# Antibody substitutions against the DNA-binding protein Fis

The target was Fis from Buchnera aphidicola subsp. Schizaphis graminum: MSEESMDTGFLVINTKDKQDKTVKKPLRILIKKSLENYFLHLDKSQCVSNLYQLVLSELEQPLLDIIMQHTRGNQTRAASIMGINRSTLRKKLKRYGMN

The starting antibody Fv, numbered sequentially along each chain: VH: EVQLVESGGGLVQPGGSLRLSCAASGFIFSDGEMNWVRQAPGKGLEWVGEILSKKLYYTTHYAESVKGRFTISRDDSKNSLYLQMNSLKTEDTAVYYCARLYDYYDSSSGIPNDFNPWGQGTTVTVSS VL: DIVMTQTPLSLSVTPGQPASISCKSSQSLLDNEGDNELNWVLQKPGQSPQRLIYEASNRDSGVPDRFSGSGSGTDFTLKISRVEAEDVGVYYCMQDYDFVTFGQGTKLEIK

Here is the predicted structure of the unmutated complex.
């Protein structure tokens, strides 16, 4: 495990370029580009509210899915890895229909 | 319309074994955890343990007083919850309830999120 | 293991008068989202338990508004503003912050 993956911000993601080559991009850059594209296509009469929760849910769902898979359902270990208490983990799982 | 019905209680000697069942109907049993809770004669409620949904890998947790002796399982195809009790002690004498203790999500049936059914209980007596 | 301590263990109330039940936990029940994982459960004579209050202060569907819960952290209270005959039974606080534990119960009687 490299110190670079732990020290360079959130996560570094391997993506493909136009020639199908693997490229490393910070996850925060991909999220920013996704949001830029979202707002670019939003200039009609679309009312946007609760964007913070929308973006947060896009992150929390895959995180919960992978952590629960990694721990094979061990909620105590999953909560420890996430740095939250077990009851909060249980409520987040319920929020996304993963309970 | 929602029902939880426990069965399998009875009289058993110390050191013996007994298997309890809980039949569920009127809600989506497979979505969410199930619990066993017991109540000794004239005493308060005591949580026995839980089993989580298939999505959460059927993980089980037990109260320290029953750990290693009791096993919780479920069969979602039969809407059934089970409690296998081994090495029974006189202290295990109680009415055993199955229950859902946490709120669960069930958008397909229209059941409110704050619905927490309990069964009527089945009596286990452990005596010589 | 979180210990739940209820007081009083028995309460005799004149119909129409208020009642108050205290529950203390051995550690904070406040989770990372600011919610208290404390529930109140009623077991009426000869019946199975039923939940009344979740997350310290939220009434379940069908629970009369004379029941109210309050408190945070380690100290919680269930109040009945005007006790009715149908309110008799044993009241338990129940934490689901870390697994599940119940208080000893408070028996409510009409005098």
């Amino acid at each position: 495990m490299s110190e670079e993956s732990m020290d360079t911000g959130f996560l570094v993601i391997n993506t493909k370029d136009k020639q199908d080559k693997t490229v490393k991009k910070p996850l925060r850059i991909l999220i920013k580009k996704s949001l830029e594209n979202y707002f670019l296509h939003l200039d009609k009469s679309q009312c946007v509210s609760n964007l913070y929760q929308l973006v947060l849910s896009e992150l929390e769902q895959p995180l919960l899915d992978i952590i629960m898979q990694h721990t094979r359902g061990n909620q105590t270990r999953a909560a420890s890895i996430m740095g939250i208490n077990r009851s909060t983990l249980r409520k987040k799982l319920k929020r996304y229909g993963m309970n | 319309e929602v029902q939880l019905v426990e069965s399998g209680g009875g009289l058993v000697q110390p050191g013996g074994s007994l298997r309890l069942s809980c039949a569920a109907s009127g809600f989506i049993f497979s979505d969410g955890e199930m619990n066993w809770v017991r109540q000794a004669p004239g005493k308060g409620l005591e949580w026995v343990g839980e089993i989580l949904s298939k999505k959460l890998y059927y993980t089980t947790h037990y109260a320290e007083s029953v750990k290693g002796r009791f096993t919780i399982s479920r069969d979602d195809s039969k809407n059934s919850l089970y409690l296998q009790m081994n090495s029974l002690k006189t202290e295990d004498t109680a009415v055993y309830y199955c229950a859902r203790l946490y709120d669960y999500y069930d958008s397909s049936s229209g059941i409110p999120n704050d619905f927490n059914p309990w069964g009527q209980g089945t009596t286990v007596t452990v005596s010589s | 293991d979180i210990v739940m301590t209820q007081t009083p263990l028995s309460l005799s109330v004149t119909p129409g008068q208020p009642a108050s039940i205290s529950c203390k936990s051995s550690q904070s029940l406040l989770d990372n989202e600011g919610d208290n994982e404390l529930n109140w459960v009623l077991q009426k004579p000869g019946q199975s338990p039923q939940r009344l209050i979740y997350e310290a202060s939220n009434r379940d569907s069908g629970v009369p508004d004379r029941f109210s819960g309050s408190g945070s952290g380690t100290d919680f209270t269930l109040k009945i503003s005007r006790v009715e005959a149908e309110d008799v039974g044993v009241y338990y606080c129940m934490q689901d912050y870390d697994f599940v534990t119940f208080g000893q119960g408070t028996k409510l009687e009409i005098k």

All structures and binding outcomes described here were computed rather than measured.

## 1. Heavy E33→Y/L52→A

Heavy E33→Y/L52→A ranked higher than the starting design and became the reference. Heavy E33 had only grazed target R90, whereas the tyrosine lay against R90 and Q75 and hydrogen-bonded to Q75. The alanine gave up most of the leucine's contact with that same glutamine. It may have made room for the ring, but neither substitution could be credited alone.

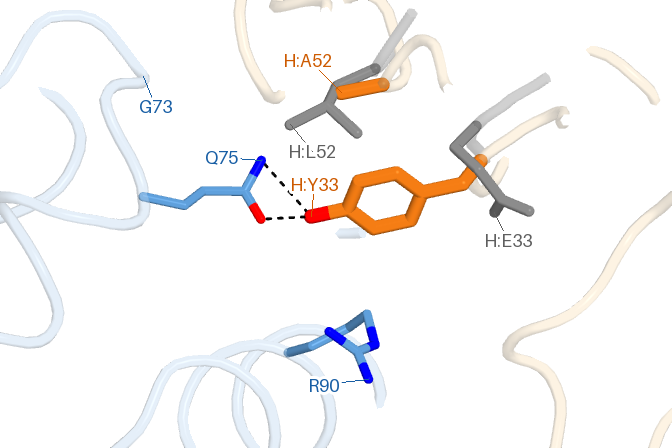
Heavy E33→Y/L52→A, with old side chains in gray, new ones in orange, and target G73, Q75 and R90 in blue. These views use one predicted model apiece and draw its polar contacts as dashes; the description keeps to bonds found in a majority of the models.

## 2. Heavy D31→L/P112→Y/F115→D

Heavy D31→L/P112→Y/F115→D was predicted to be slightly advantageous and was carried forward. Heavy Y112 rested against target K94, where the proline had made no lasting contact, and heavy Y105 also settled against K94. Aromatic rings suit the hydrocarbon stem of a lysine, a possible source of the joint gain. Heavy position 31 still only brushed target N99, and 115 stayed out of the interface.

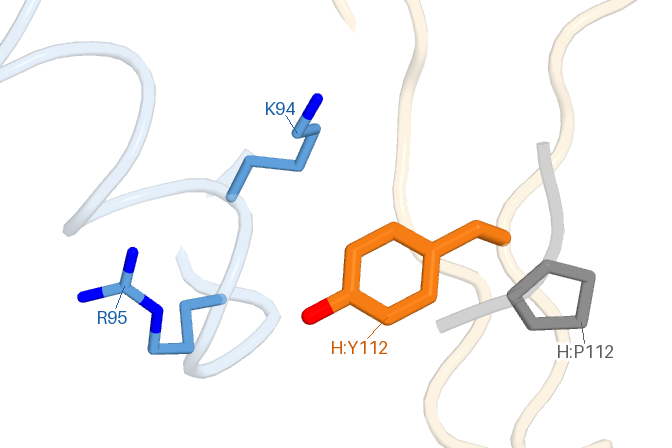
Heavy P112→Y beside target K94 and R95.

## 3. Heavy N113→Y

Heavy N113→Y ranked slightly higher and became the reference. Neither side chain touched Fis consistently. Heavy S53 recovered a hydrogen bond to the target N99 backbone, lost in the previous variant, but no direct contact explained the gain.

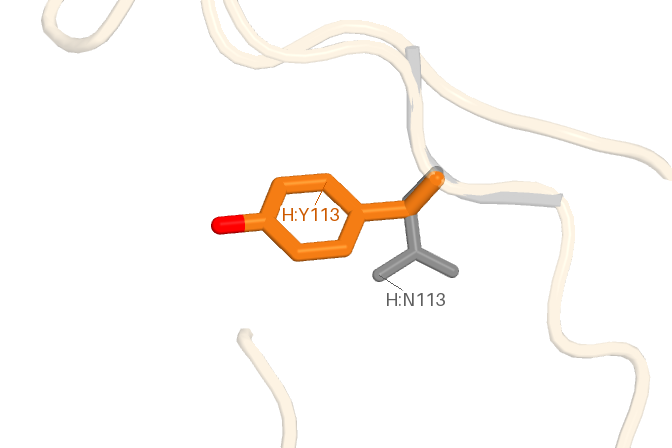
Heavy N113→Y, with no target residue near enough to draw.

## 4. Heavy Y105→T

Heavy Y105→T was predicted to be damaging and was dropped. Threonine kept the main-chain hydrogen bond to target N99 and added a bond to the K94 backbone, but lost the ring's packing against K94 and G97. The extra polar contact apparently could not replace that broad surface.

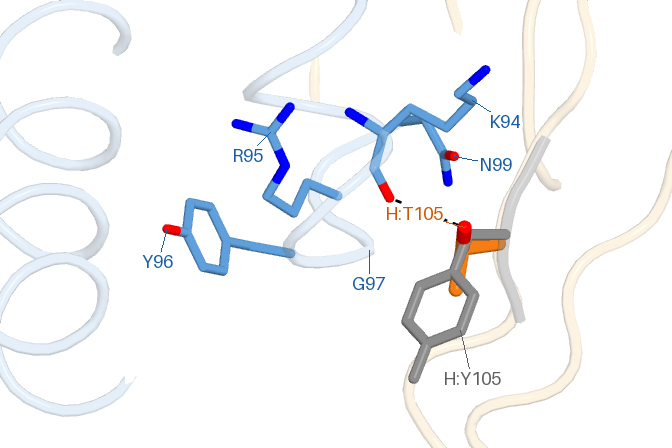
Heavy Y105→T among target K94, R95, Y96, G97 and N99.

## 5. Light E33→Y/D96→N

Light E33→Y/D96→N was predicted to be tolerated, leaving the reference unchanged. At light 33, salt bridges to target K91, K92 and R95 gave way to packing against them and hydrogen bonds to K92 and R95. Light N96 kept its backbone bond to target R90 but lost the salt bridge. The added packing, with a salt bridge from heavy E50 to target R86, may have offset the lost charges.

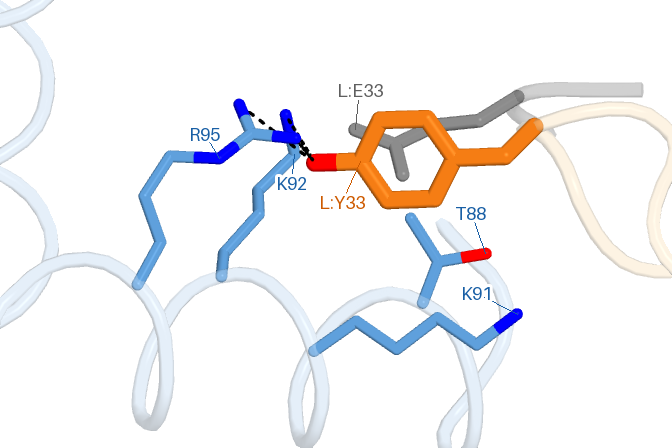
Light E33→Y with target T88, K91, K92 and R95.

## 6. Heavy T59→N

Heavy T59→N ranked slightly lower and was not kept. Asparagine still sat against target G73 but lost the threonine's hydrogen bond to its backbone. The short hydroxyl probably fitted that geometry better, although contacts also shifted elsewhere.

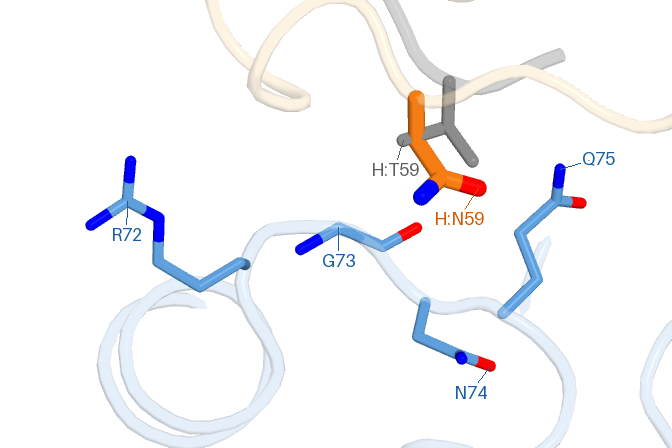
Heavy T59→N near target R72, G73, N74 and Q75.

## 7. Heavy Y33→D/light E33→Y/light Y97→L

Heavy Y33→D/light E33→Y/light Y97→L ranked about level with the reference, which stood. Heavy D33 traded the ring's contacts with target Q75 and R90 for a salt bridge to R90, while light Y33 again replaced salt bridges with packing and hydrogen bonds. Light L97 stayed against target N85 and added a main-chain hydrogen bond to target S87. These exchanges may have balanced out.

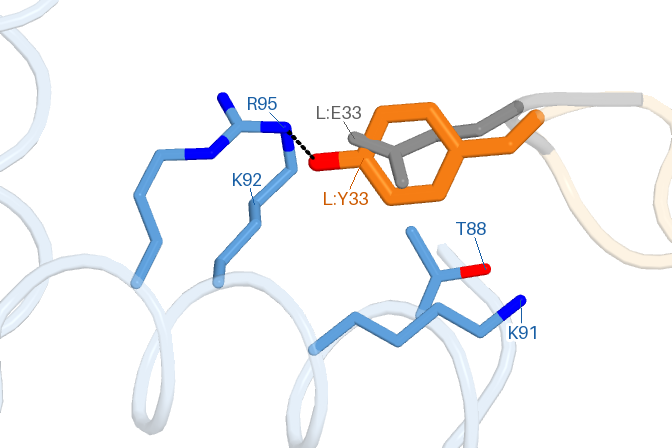
Light E33→Y facing target T88, K91, K92 and R95.

## 8. Heavy Y33→E

The reversion heavy Y33→E was predicted to be tolerated but was not adopted. Contact with target Q75 disappeared and that with R90 became marginal, while heavy E50 gained salt bridges to target R86 and R90, perhaps in compensation. The tyrosine was thus dispensable in this background, a caution against crediting it with the first variant's gain.

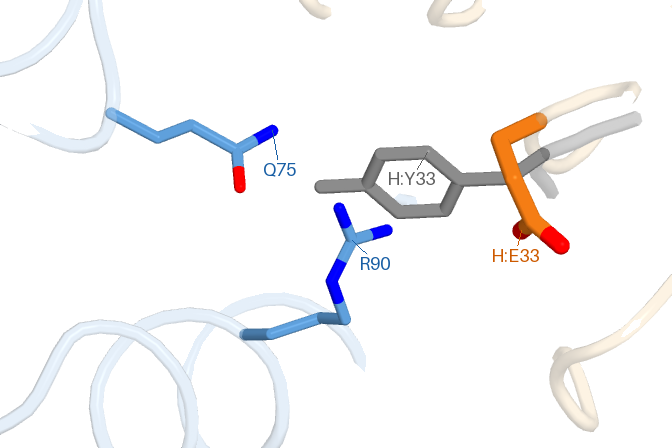
Heavy Y33→E beside target Q75 and R90.

## 9. Heavy Y33→D

On its own, heavy Y33→D left the ranking about the same, and the reference kept its tyrosine. Aspartate gave up the ring's contacts and formed a salt bridge with target R90, while light D96 lost its hold on that arginine. R90 seemed simply to have switched acidic partners.

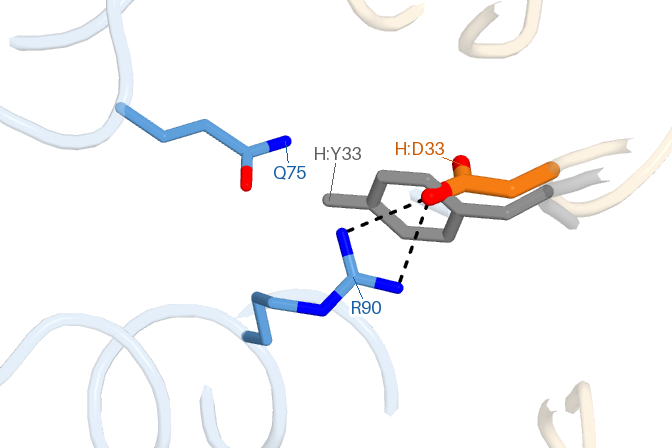
Heavy Y33→D beside target Q75 and R90.

## 10. Heavy Y57→W/light N32→S

Heavy Y57→W/light N32→S ranked lower and was discarded. Tryptophan remained against target R72 and G73 but touched Q69 in place of M68. Serine kept hydrogen bonds to target N85, yet lost the asparagine's packing against I84 and its side-chain bond to T88. Its shorter reach was a plausible cause, though the two substitutions were not separated.

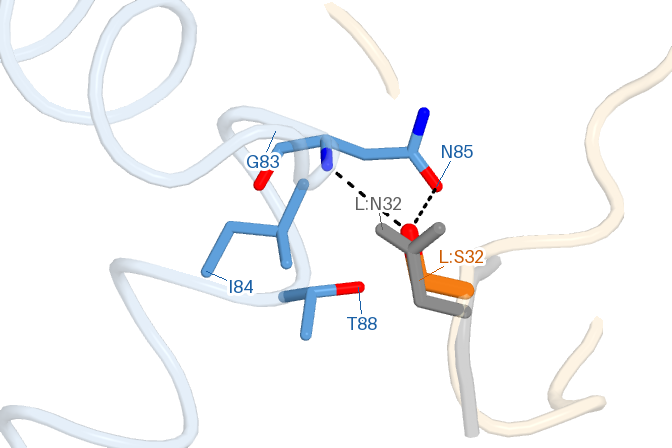
Light N32→S with target G83, I84, N85 and T88.

## 11. Heavy Y33→T/Y104→N

Heavy Y33→T/Y104→N was predicted to be neutral and was not carried forward. Threonine lost the contacts with target Q75 and R90. Heavy N104 settled against target N99, which the tyrosine there had only skimmed. Neither ring appeared essential.

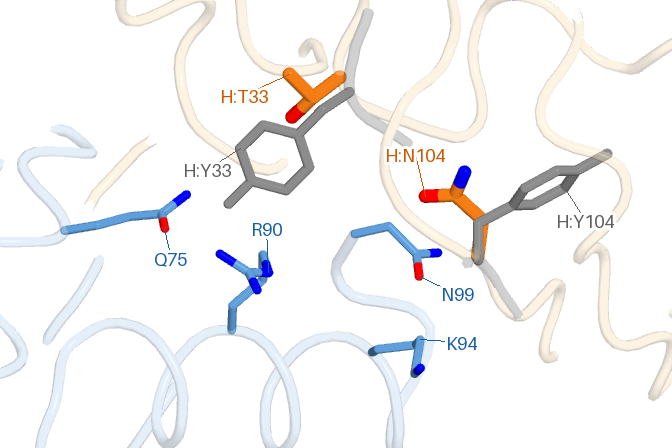
Heavy Y33→T/Y104→N with target Q75, R90, K94 and N99.

## 12. Heavy L31→T/light E33→D/light F99→Y

With heavy L31→T/light E33→D/light F99→Y the ranking hardly moved, and the reference stayed. The shorter light D33 kept the salt bridge to target K91 but no longer reached T88, K92 or R95. Possibly in compensation, heavy T31 made firmer contact with target N99, and light Y99 hydrogen-bonded to target T76 while its ring remained against R86.

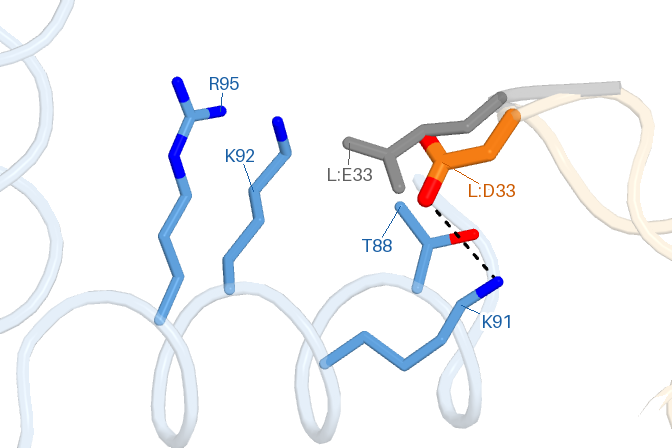
Light E33→D near target T88, K91, K92 and R95.

## 13. Heavy G32→Q/heavy Y104→S/light F99→V

Heavy G32→Q/heavy Y104→S/light F99→V was predicted to be severely damaging and was rejected. The complex could not be modelled reliably, so no new contacts could explain the fall. In the reference, heavy G32 made a main-chain hydrogen bond with target N99, light F99 lay against target R86, and heavy Y104 was peripheral. Crowding at the glycine or loss of the phenylalanine ring might have been responsible, but neither was tested alone.

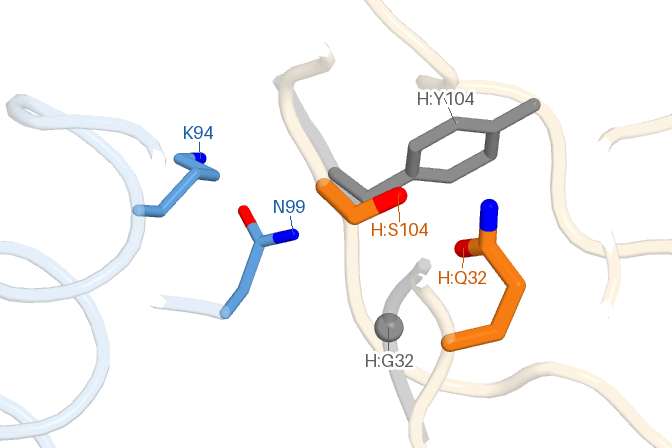
Heavy G32→Q/Y104→S with target K94 and N99.

## 14. Heavy Y102→E

Heavy Y102→E ranked higher and became the reference. The tyrosine had leaned against target R90, whereas glutamate formed salt bridges with both R90 and K94. Target R90 also gained heavy E50 as a partner while losing light D96, and the heavy D103 backbone bonded to target K94. A carboxylate between two basic side chains probably suited this helix better than a neutral ring.

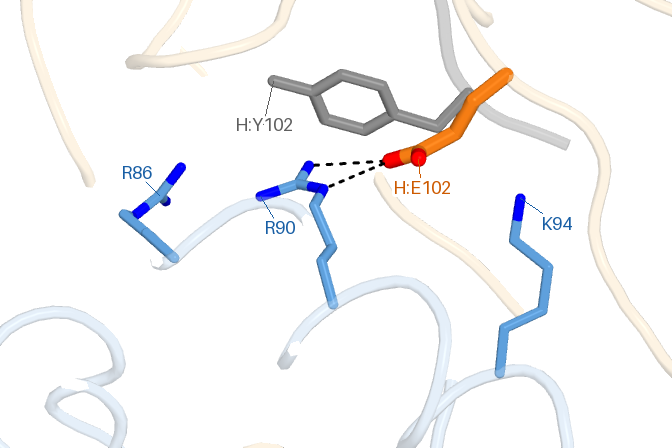
Heavy Y102→E with target R86, R90 and K94.

## The final design and what Fis asks of a binder

The best design carried heavy D31→L/E33→Y/L52→A/Y102→E/P112→Y/N113→Y/F115→D and an unchanged light chain. It ranked far higher than the start, with a moderately confident predicted interface.

Its sequence: VH: EVQLVESGGGLVQPGGSLRLSCAASGFIFSLGYMNWVRQAPGKGLEWVGEIASKKLYYTTHYAESVKGRFTISRDDSKNSLYLQMNSLKTEDTAVYYCARLEDYYDSSSGIYYDDNPWGQGTTVTVSS VL: DIVMTQTPLSLSVTPGQPASISCKSSQSLLDNEGDNELNWVLQKPGQSPQRLIYEASNRDSGVPDRFSGSGSGTDFTLKISRVEAEDVGVYYCMQDYDFVTFGQGTKLEIK

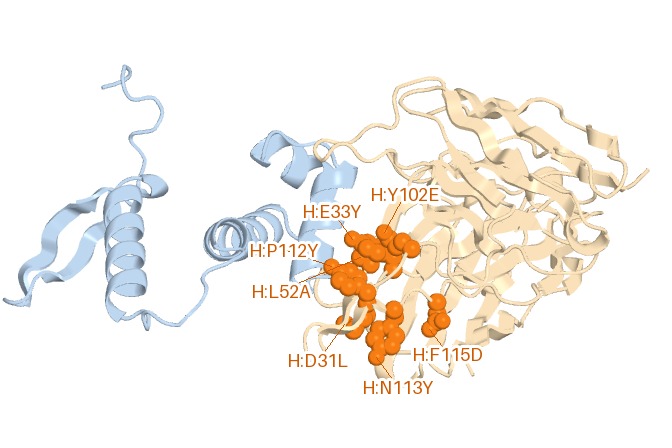
The final complex, with Fis in pale blue, the antibody in pale orange and the substituted side chains as orange spheres.

The predictions favored acidic side chains facing the basic surface of Fis. Heavy E102 paired with target R90 and K94, heavy E50 with target R86 and R90, and light D31, E33, D35, E37 and E55 surrounded target K91. Around these charges they favored an aromatic ring at heavy 105 and, mildly, threonine at heavy 59 against the target G73 backbone. Heavy L56, Y57 and Y112 and light Y97 and F99 supplied further packing, while light N32 hydrogen-bonded to target N85 and T88.

Position 33 on either chain accepted acidic or aromatic residues, so an added salt bridge did not guarantee a gain. The predictions disfavored threonine at heavy 105, asparagine at heavy 59 (slightly), the pair heavy Y57→W/light N32→S and, most strongly, the combination heavy G32→Q/heavy Y104→S/light F99→V.